Our target was an acyl-CoA thioesterase from Alphaproteobacteria, a type of enzyme that cleaves acyl-CoA into a free acid and coenzyme A. The site combined a stretch of β-strand with neighboring helices and loops rich in aromatic residues, and the binder was a nanobody. Everything said here about structures and binding comes from computation, not measurement.

The target sequence: MKHTGVMTFTVGWGDCSPSGAVFYPNYFRWFDAAMWNFFDQADWPLRAMEAEHGNVGLPLIETHVNFKRPCRLHDLLRLETSITAFARKTLDMSHTLFNGDKIAIEASDIRFWGVKHPDGSGRLKAALIPEKVVTYFSV

The starting nanobody: EVQLVESGGGLVQPGGSLRLSCAASGGTSSTYFSGWFRQAPGKEREFVAAINLTEGSKAYADSVKGRFTISADNSKNTAYLQMNSLKPEDTAVYYCAKADWSGHEDWGQGTLVTVSS

Structure prediction before any mutation:
């Protein structure tokens, strides 16, 4: 895959539990933000894909994580994200979270290509990923 | 204050299965993650699995990928960890945890899982 998204940020108080360590659900919020940022930085924002392809998001199905080192208040983090595979209705993304020069977390997301459910409920359903999208991110 | 009670721990042979339960009571319904952590003797507590109670998405440590499955029954305020293909390395005290939208974490007292022949 030829695109890598990069987010750089400092851990703030709002990211931490009372102990000063990052409150663990916030890692998953960061992965979600990194997914949106990946498409922005690849010059094909997901928000633009609704009009062209009907996509309204990439909901997370599952992630597999390797927590190597904790992150704490005031740490400077760099989160690198890329697409690693396409299936018919899903795609895989990798995240590598660096704390300084050291890897703190490695994660692999499975996300589905979401479109509005035809029943009008506002729910999403998985749909086939357009070949144009697969081709764009595969070069 | 949420009270969390783990159950389902015990002794099992390698290759066996156990199902852990984490029942919650006495708290608000504002929690959005339920998860499992474990601590082996002499080791740091480590993440095992979590489920987003609102969206249903799941997270697993790489060490349990493909062997453990987390689920939840919101009507019973209970989360489950199905542990299959257990290995001696899975021996630990397993703690359930719940996290709410304000950043509070509640922890159970733990249930011992021993995987030994």

Residues are numbered sequentially along each chain, without an antibody scheme. At the start, binder Lys58, Tyr60 and Asp62 made backbone hydrogen bonds along the target strand at Ile61, Thr63 and Val65, while binder Phe33 and Phe37 lay against target Pro25 and Tyr24. Every substitution was made in the binder, on the best design so far, which we will call the template.

## Design 1

Looking at phenylalanine 33 to leucine, lysine 58 to histidine and histidine 104 to valine, the predicted verdict was strongly unfavorable. Phe33 had rested on target Pro25, Lys58 had paired with the strand, and His104 had grazed target Phe23. The variant had no reliable placement on the target, so we could not tell which substitution was responsible.

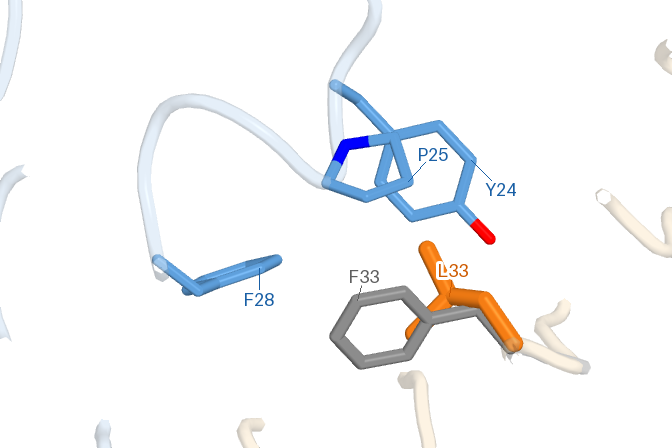
Phenylalanine 33 to leucine, overlaid on the earlier pose near target Tyr24, Pro25 and Phe28, with the old side chain gray, the new one orange and the target blue. Throughout, dashed lines are the polar contacts of just the one model drawn; the text goes by what most predictions agree on, which may be fewer bonds.

## Design 2

With phenylalanine 33 to tyrosine alone, predicted recognition of the target deteriorated sharply, and no convincing complex formed. The only addition was a hydroxyl group. Perhaps the largely nonpolar patch around target Pro25 offered it no hydrogen-bonding partner.

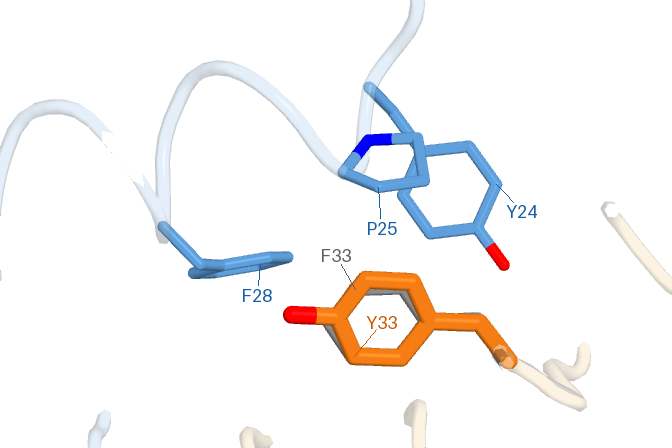
Phenylalanine 33 to tyrosine, overlaid on the earlier pose beside target Tyr24, Pro25 and Phe28.

## Design 3

When threonine 31 to serine, serine 57 to alanine, lysine 58 to arginine and glycine 103 to glutamine were adopted, the target was predicted to be held far more tightly. Gly103, in CDR3, had only brushed target Phe23. Glutamine packed against that ring and hydrogen-bonded to target Asn26 and the backbone of Gly14.

Ala57 kept the contact with target Leu60, Arg58 kept the strand pairing, and position 31 still had no steady partner. Binder Phe47 also gained contact with target Tyr24. Glutamine's new bonds were a plausible explanation, although its contribution was not isolated. All four substitutions entered the template.

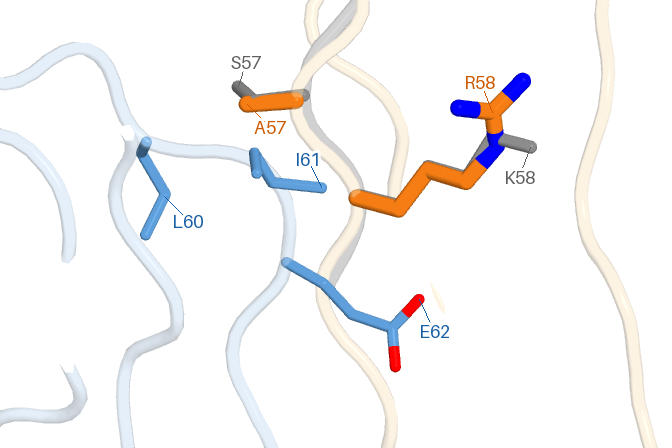
Lysine 58 to arginine and serine 57 to alanine, beside target Leu60, Ile61 and Glu62.

## Design 4

With phenylalanine 33 to alanine, glycine 56 to tyrosine and arginine 58 to serine, the binder was expected to bind far worse. Alanine removed a ring that had covered target Pro25 and Phe28, tyrosine added bulk near target Ile61, and serine shortened a strand-pairing residue. Any of these might explain why the model found no dependable pose.

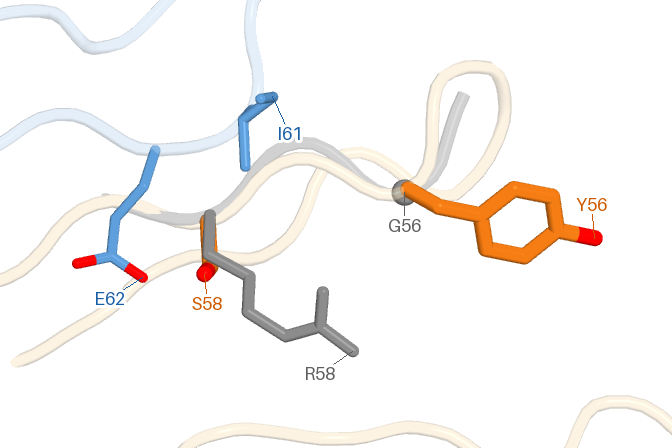
Arginine 58 to serine and glycine 56 to tyrosine, overlaid on the earlier pose near target Ile61 and Glu62.

## Design 5

The predicted consequence of tyrosine 32 to methionine, alanine 57 to valine and arginine 58 to phenylalanine was greatly weakened binding. These positions had touched target Pro25, Leu60 and the strand, respectively. All three replacements were hydrophobic, yet the binder's placement became uncertain.

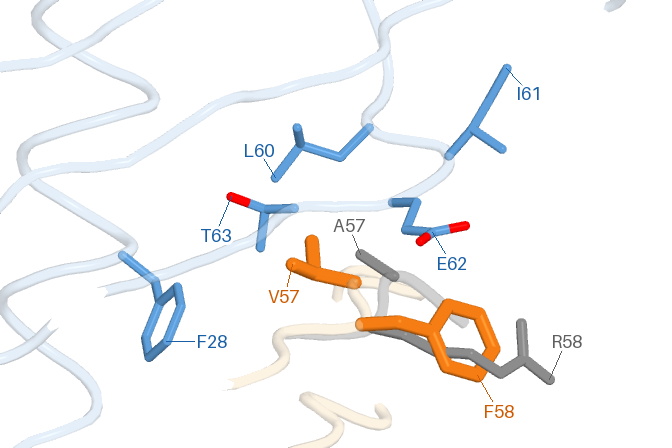
Arginine 58 to phenylalanine and alanine 57 to valine, with target Phe28 and Leu60 through Thr63.

## Design 6

With phenylalanine 33 to tryptophan in place, the binder outperformed the template in the prediction. Tryptophan lay on the same target residues, Pro25 and Phe28, and neighboring binder Tyr32 gained contact with target Phe23. The broader ring probably covered this patch more fully, without projecting a hydroxyl as tyrosine had. Trp33 was carried forward.

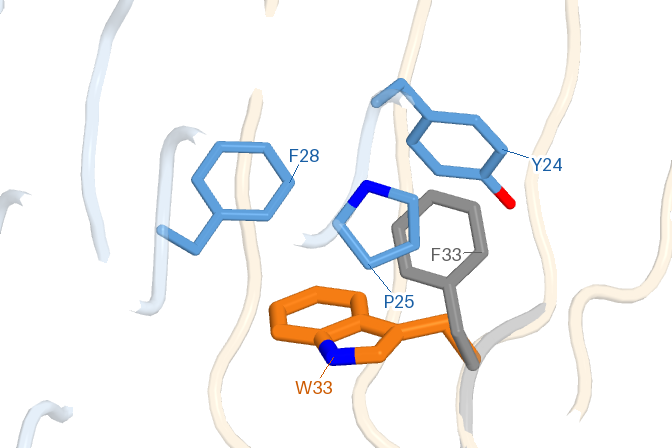
Phenylalanine 33 to tryptophan, beside target Tyr24, Pro25 and Phe28.

## Design 7

Looking at alanine 50 to leucine, arginine 58 to asparagine, alanine 97 to leucine and histidine 104 to lysine, the computed verdict was heavily unfavorable. Both alanines had sat at the edge of target Tyr24, and His104 at the edge of Phe23. No credible pose emerged. The leucines may have crowded Tyr24, but the arginine on the strand was gone too.

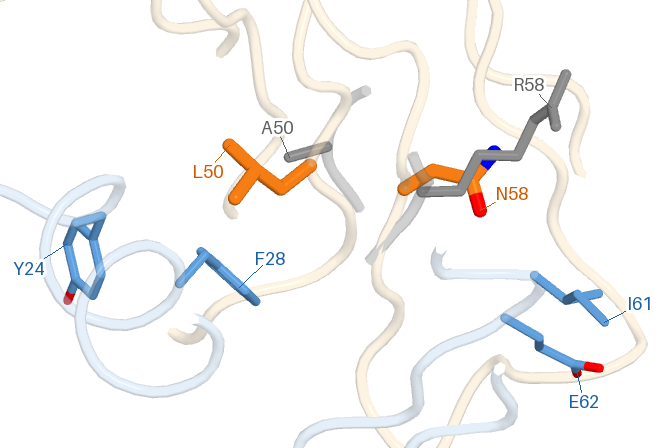
Arginine 58 to asparagine and alanine 50 to leucine, with target Tyr24, Phe28, Ile61 and Glu62.

## Design 8

After tyrosine 32 to glutamate, glycine 56 to tyrosine and alanine 59 to leucine, modelled recognition deteriorated greatly. Here we still had a complex to inspect. Glu32 made a salt bridge with target Arg29, Leu59 reached target Thr63 as well as Phe28, and position 56 still just skimmed target Ile61.

However, the packing of Tyr32 on target Phe23 and Pro25 disappeared, as did binder Ala99's contact with Pro25 and Gln103's hydrogen bond to target Asn26. The new contacts apparently could not repay those losses.

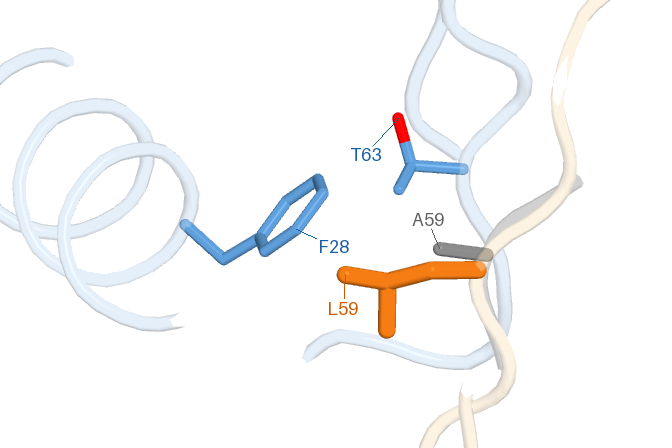
Alanine 59 to leucine, beside target Phe28 and Thr63.

## Design 9

With asparagine 52 to aspartate, threonine 54 to isoleucine, alanine 57 to serine and arginine 58 to lysine, the target was expected to be held far more weakly, and the pose became unreliable. Positions 52 and 54 had no steady target partners, while the other two substitutions restored starting residues that had made the same contacts. The contacts therefore did not explain the result.

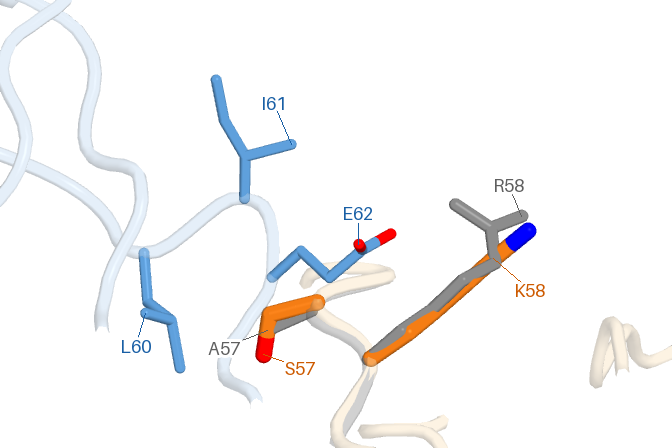
Arginine 58 to lysine and alanine 57 to serine, overlaid on the earlier pose near target Leu60, Ile61 and Glu62.

## Design 10

Given glycine 35 to asparagine, glycine 56 to proline, alanine 57 to leucine and arginine 58 to serine, the binder was predicted to bind much worse, with no clear docking position. Gly35 had lightly touched target Tyr24, and the other three had run alongside target Leu60 and the strand. Proline restricts the backbone and might have disturbed that pairing, though it was only one of several suspects.

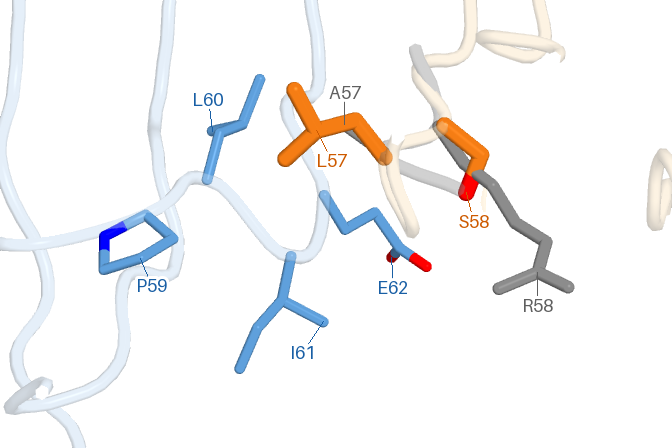
Arginine 58 to serine and alanine 57 to leucine, overlaid on the earlier pose near target Pro59 through Glu62.

## Design 11

The computed consequence of tryptophan 33 to proline, alanine 50 to valine and arginine 58 to tyrosine was severely weakened binding. This removed the ring on target Pro25 and Phe28, added bulk near Tyr24 and took a positive charge away from the strand. Without a trustworthy complex, we could not separate these effects.

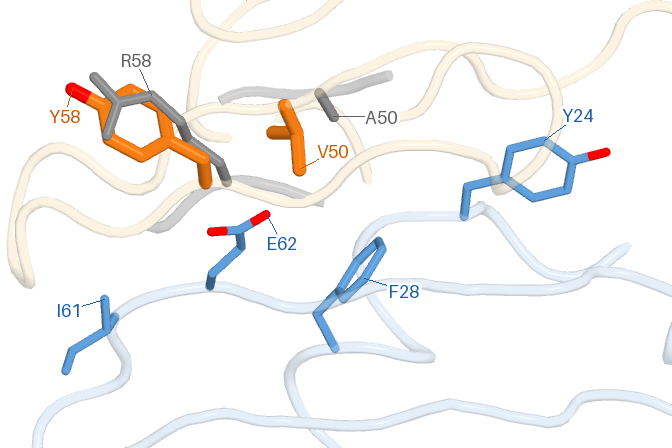
Arginine 58 to tyrosine and alanine 50 to valine, with target Tyr24, Phe28, Ile61 and Glu62.

## Design 12

With threonine 54 to glutamate in place, the binder roughly matched the template in predicted binding. Neither side chain touched the target consistently, which probably explained the tolerance for a new charge. The template kept its threonine.

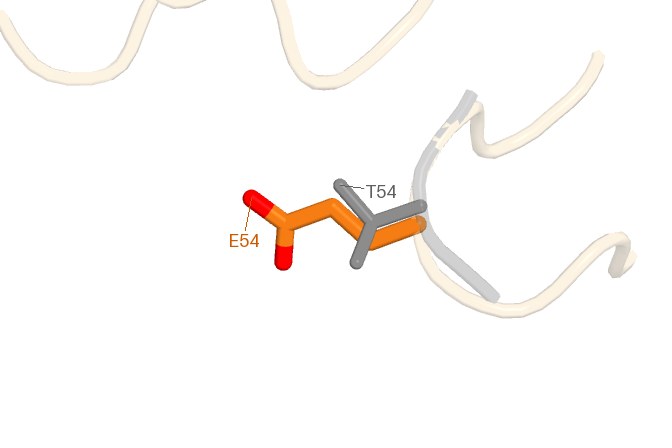
Threonine 54 to glutamate, with no target residue close enough to be drawn.

## Design 13

Looking at alanine 50 to tyrosine by itself, the predicted verdict was strongly unfavorable. Alanine had only just reached target Tyr24, and with tyrosine the model could no longer place the binder reliably. There was probably too little room for a ring, an explanation also compatible with the earlier leucine and valine designs.

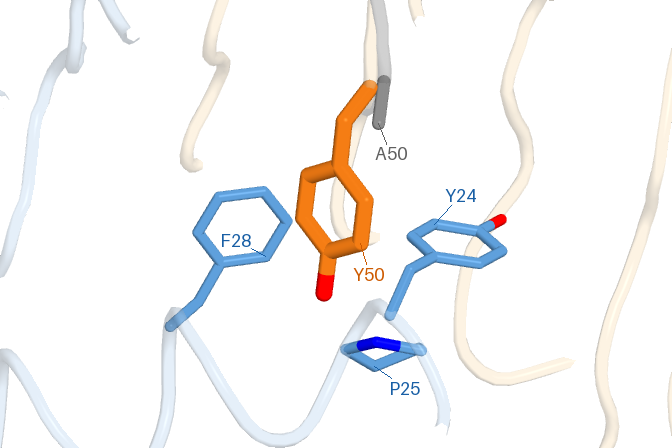
Alanine 50 to tyrosine, overlaid on the earlier pose near target Tyr24, Pro25 and Phe28.

## Design 14

After tryptophan 33 to tyrosine, glutamine 103 to methionine and histidine 104 to tryptophan, computed recognition deteriorated steeply and the pose was left in doubt. Methionine lacked the amide that had bonded to target Gly14 and Asn26, and tryptophan added bulk near Phe23. However, Tyr33 alone had been enough to undo the pose in design 2, so we could not blame the CDR3 substitutions.

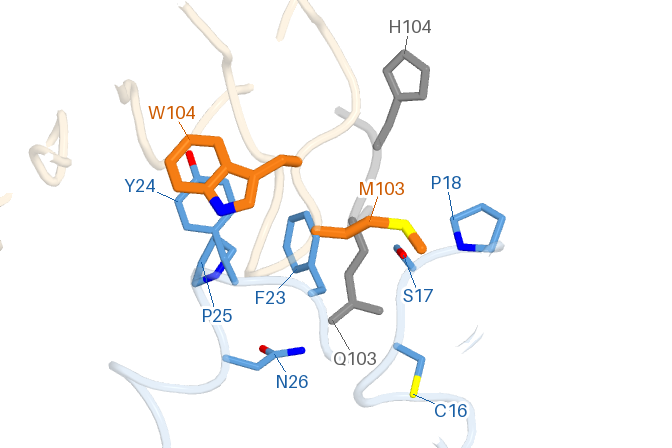
Glutamine 103 to methionine and histidine 104 to tryptophan, overlaid on the earlier pose near target Cys16 through Pro18 and Phe23 through Asn26.

## Design 15

When arginine 58 to alanine was adopted alone, the target was predicted to be held far more weakly, with no convincing pose. Arginine's hydrogen bonds to target Ile61 and Thr63 had used backbone atoms, which alanine also has, so the side chain evidently mattered too. Only lysine and arginine had supported a pose here, suggesting that a long, positive side chain suited nearby target Glu62.

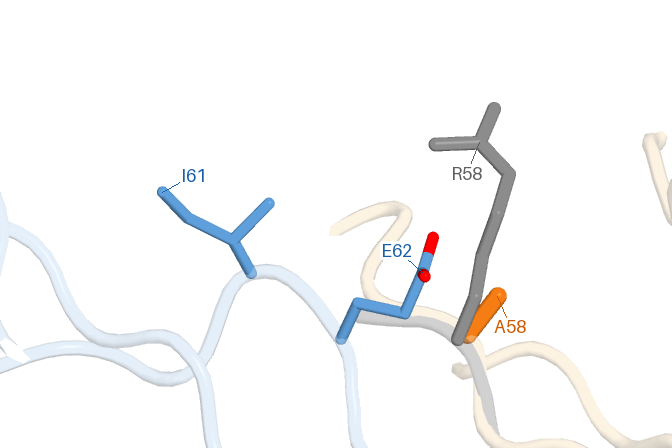
Arginine 58 to alanine, overlaid on the earlier pose beside target Ile61 and Glu62.

## Design 16

With leucine 53 to threonine, tryptophan 101 to serine and glutamate 105 to serine, the binder was expected to bind better. Positions 53 and 101 had no steady target contact in either the template or the variant. Ser105 only grazed target Phe23, where glutamate had packed, and binder Tyr32 lost contact with that ring, while Ala50 settled against target Tyr24. These shifts did not clearly explain the gain. All three substitutions were kept.

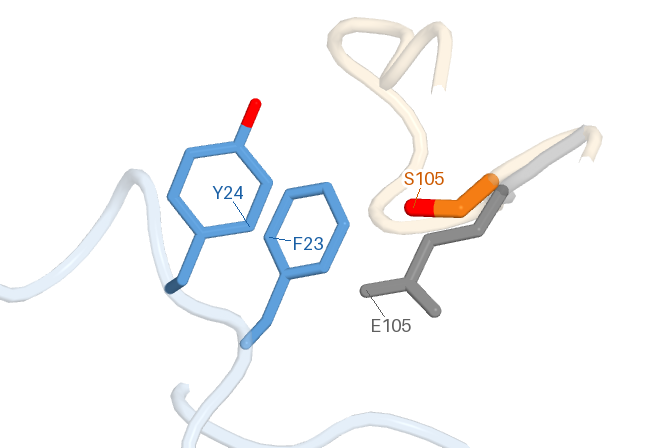
Glutamate 105 to serine, beside target Phe23 and Tyr24.

## What the predictions favored

Design 16 was the best overall, combining its substitutions with those of designs 3 and 6. It had a confidently modelled interface and was predicted to bind far better than the starting nanobody.

Its sequence: EVQLVESGGGLVQPGGSLRLSCAASGGTSSSYWSGWFRQAPGKEREFVAAINTTEGARAYADSVKGRFTISADNSKNTAYLQMNSLKPEDTAVYYCAKADSSQHSDWGQGTLVTVSS

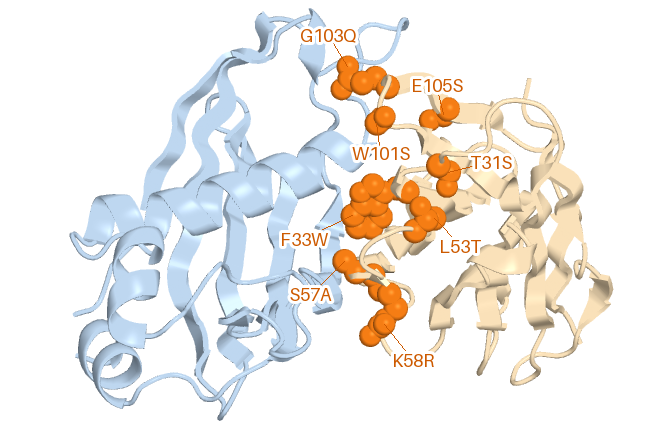
The whole final complex, with the target pale blue, the binder pale orange and the side chains that differ from the start as orange spheres.

Along the target strand, the predictions favored backbone pairing through binder positions 58, 60 and 62, with a long, positive side chain at 58. In the final model, Arg58 formed a salt bridge with target Glu62, and binder Tyr60 and Lys65 packed on target His64.

Over target Tyr24, Pro25 and Phe28, they favored a broad aromatic ring at binder position 33, ideally tryptophan, flanked by Tyr32, Phe37 and Phe47, with small alanines at 50 and 59. Binder Gln103 supplied an amide for target Asn26 and the backbone of Gly14 and Cys16, although it was never tested alone.

The clearest things to avoid were tyrosine at 33, a bulky ring at 50 and trimming 58 to alanine. More tentatively, the predictions also argued against trading aromatic packing at 32 for a salt bridge.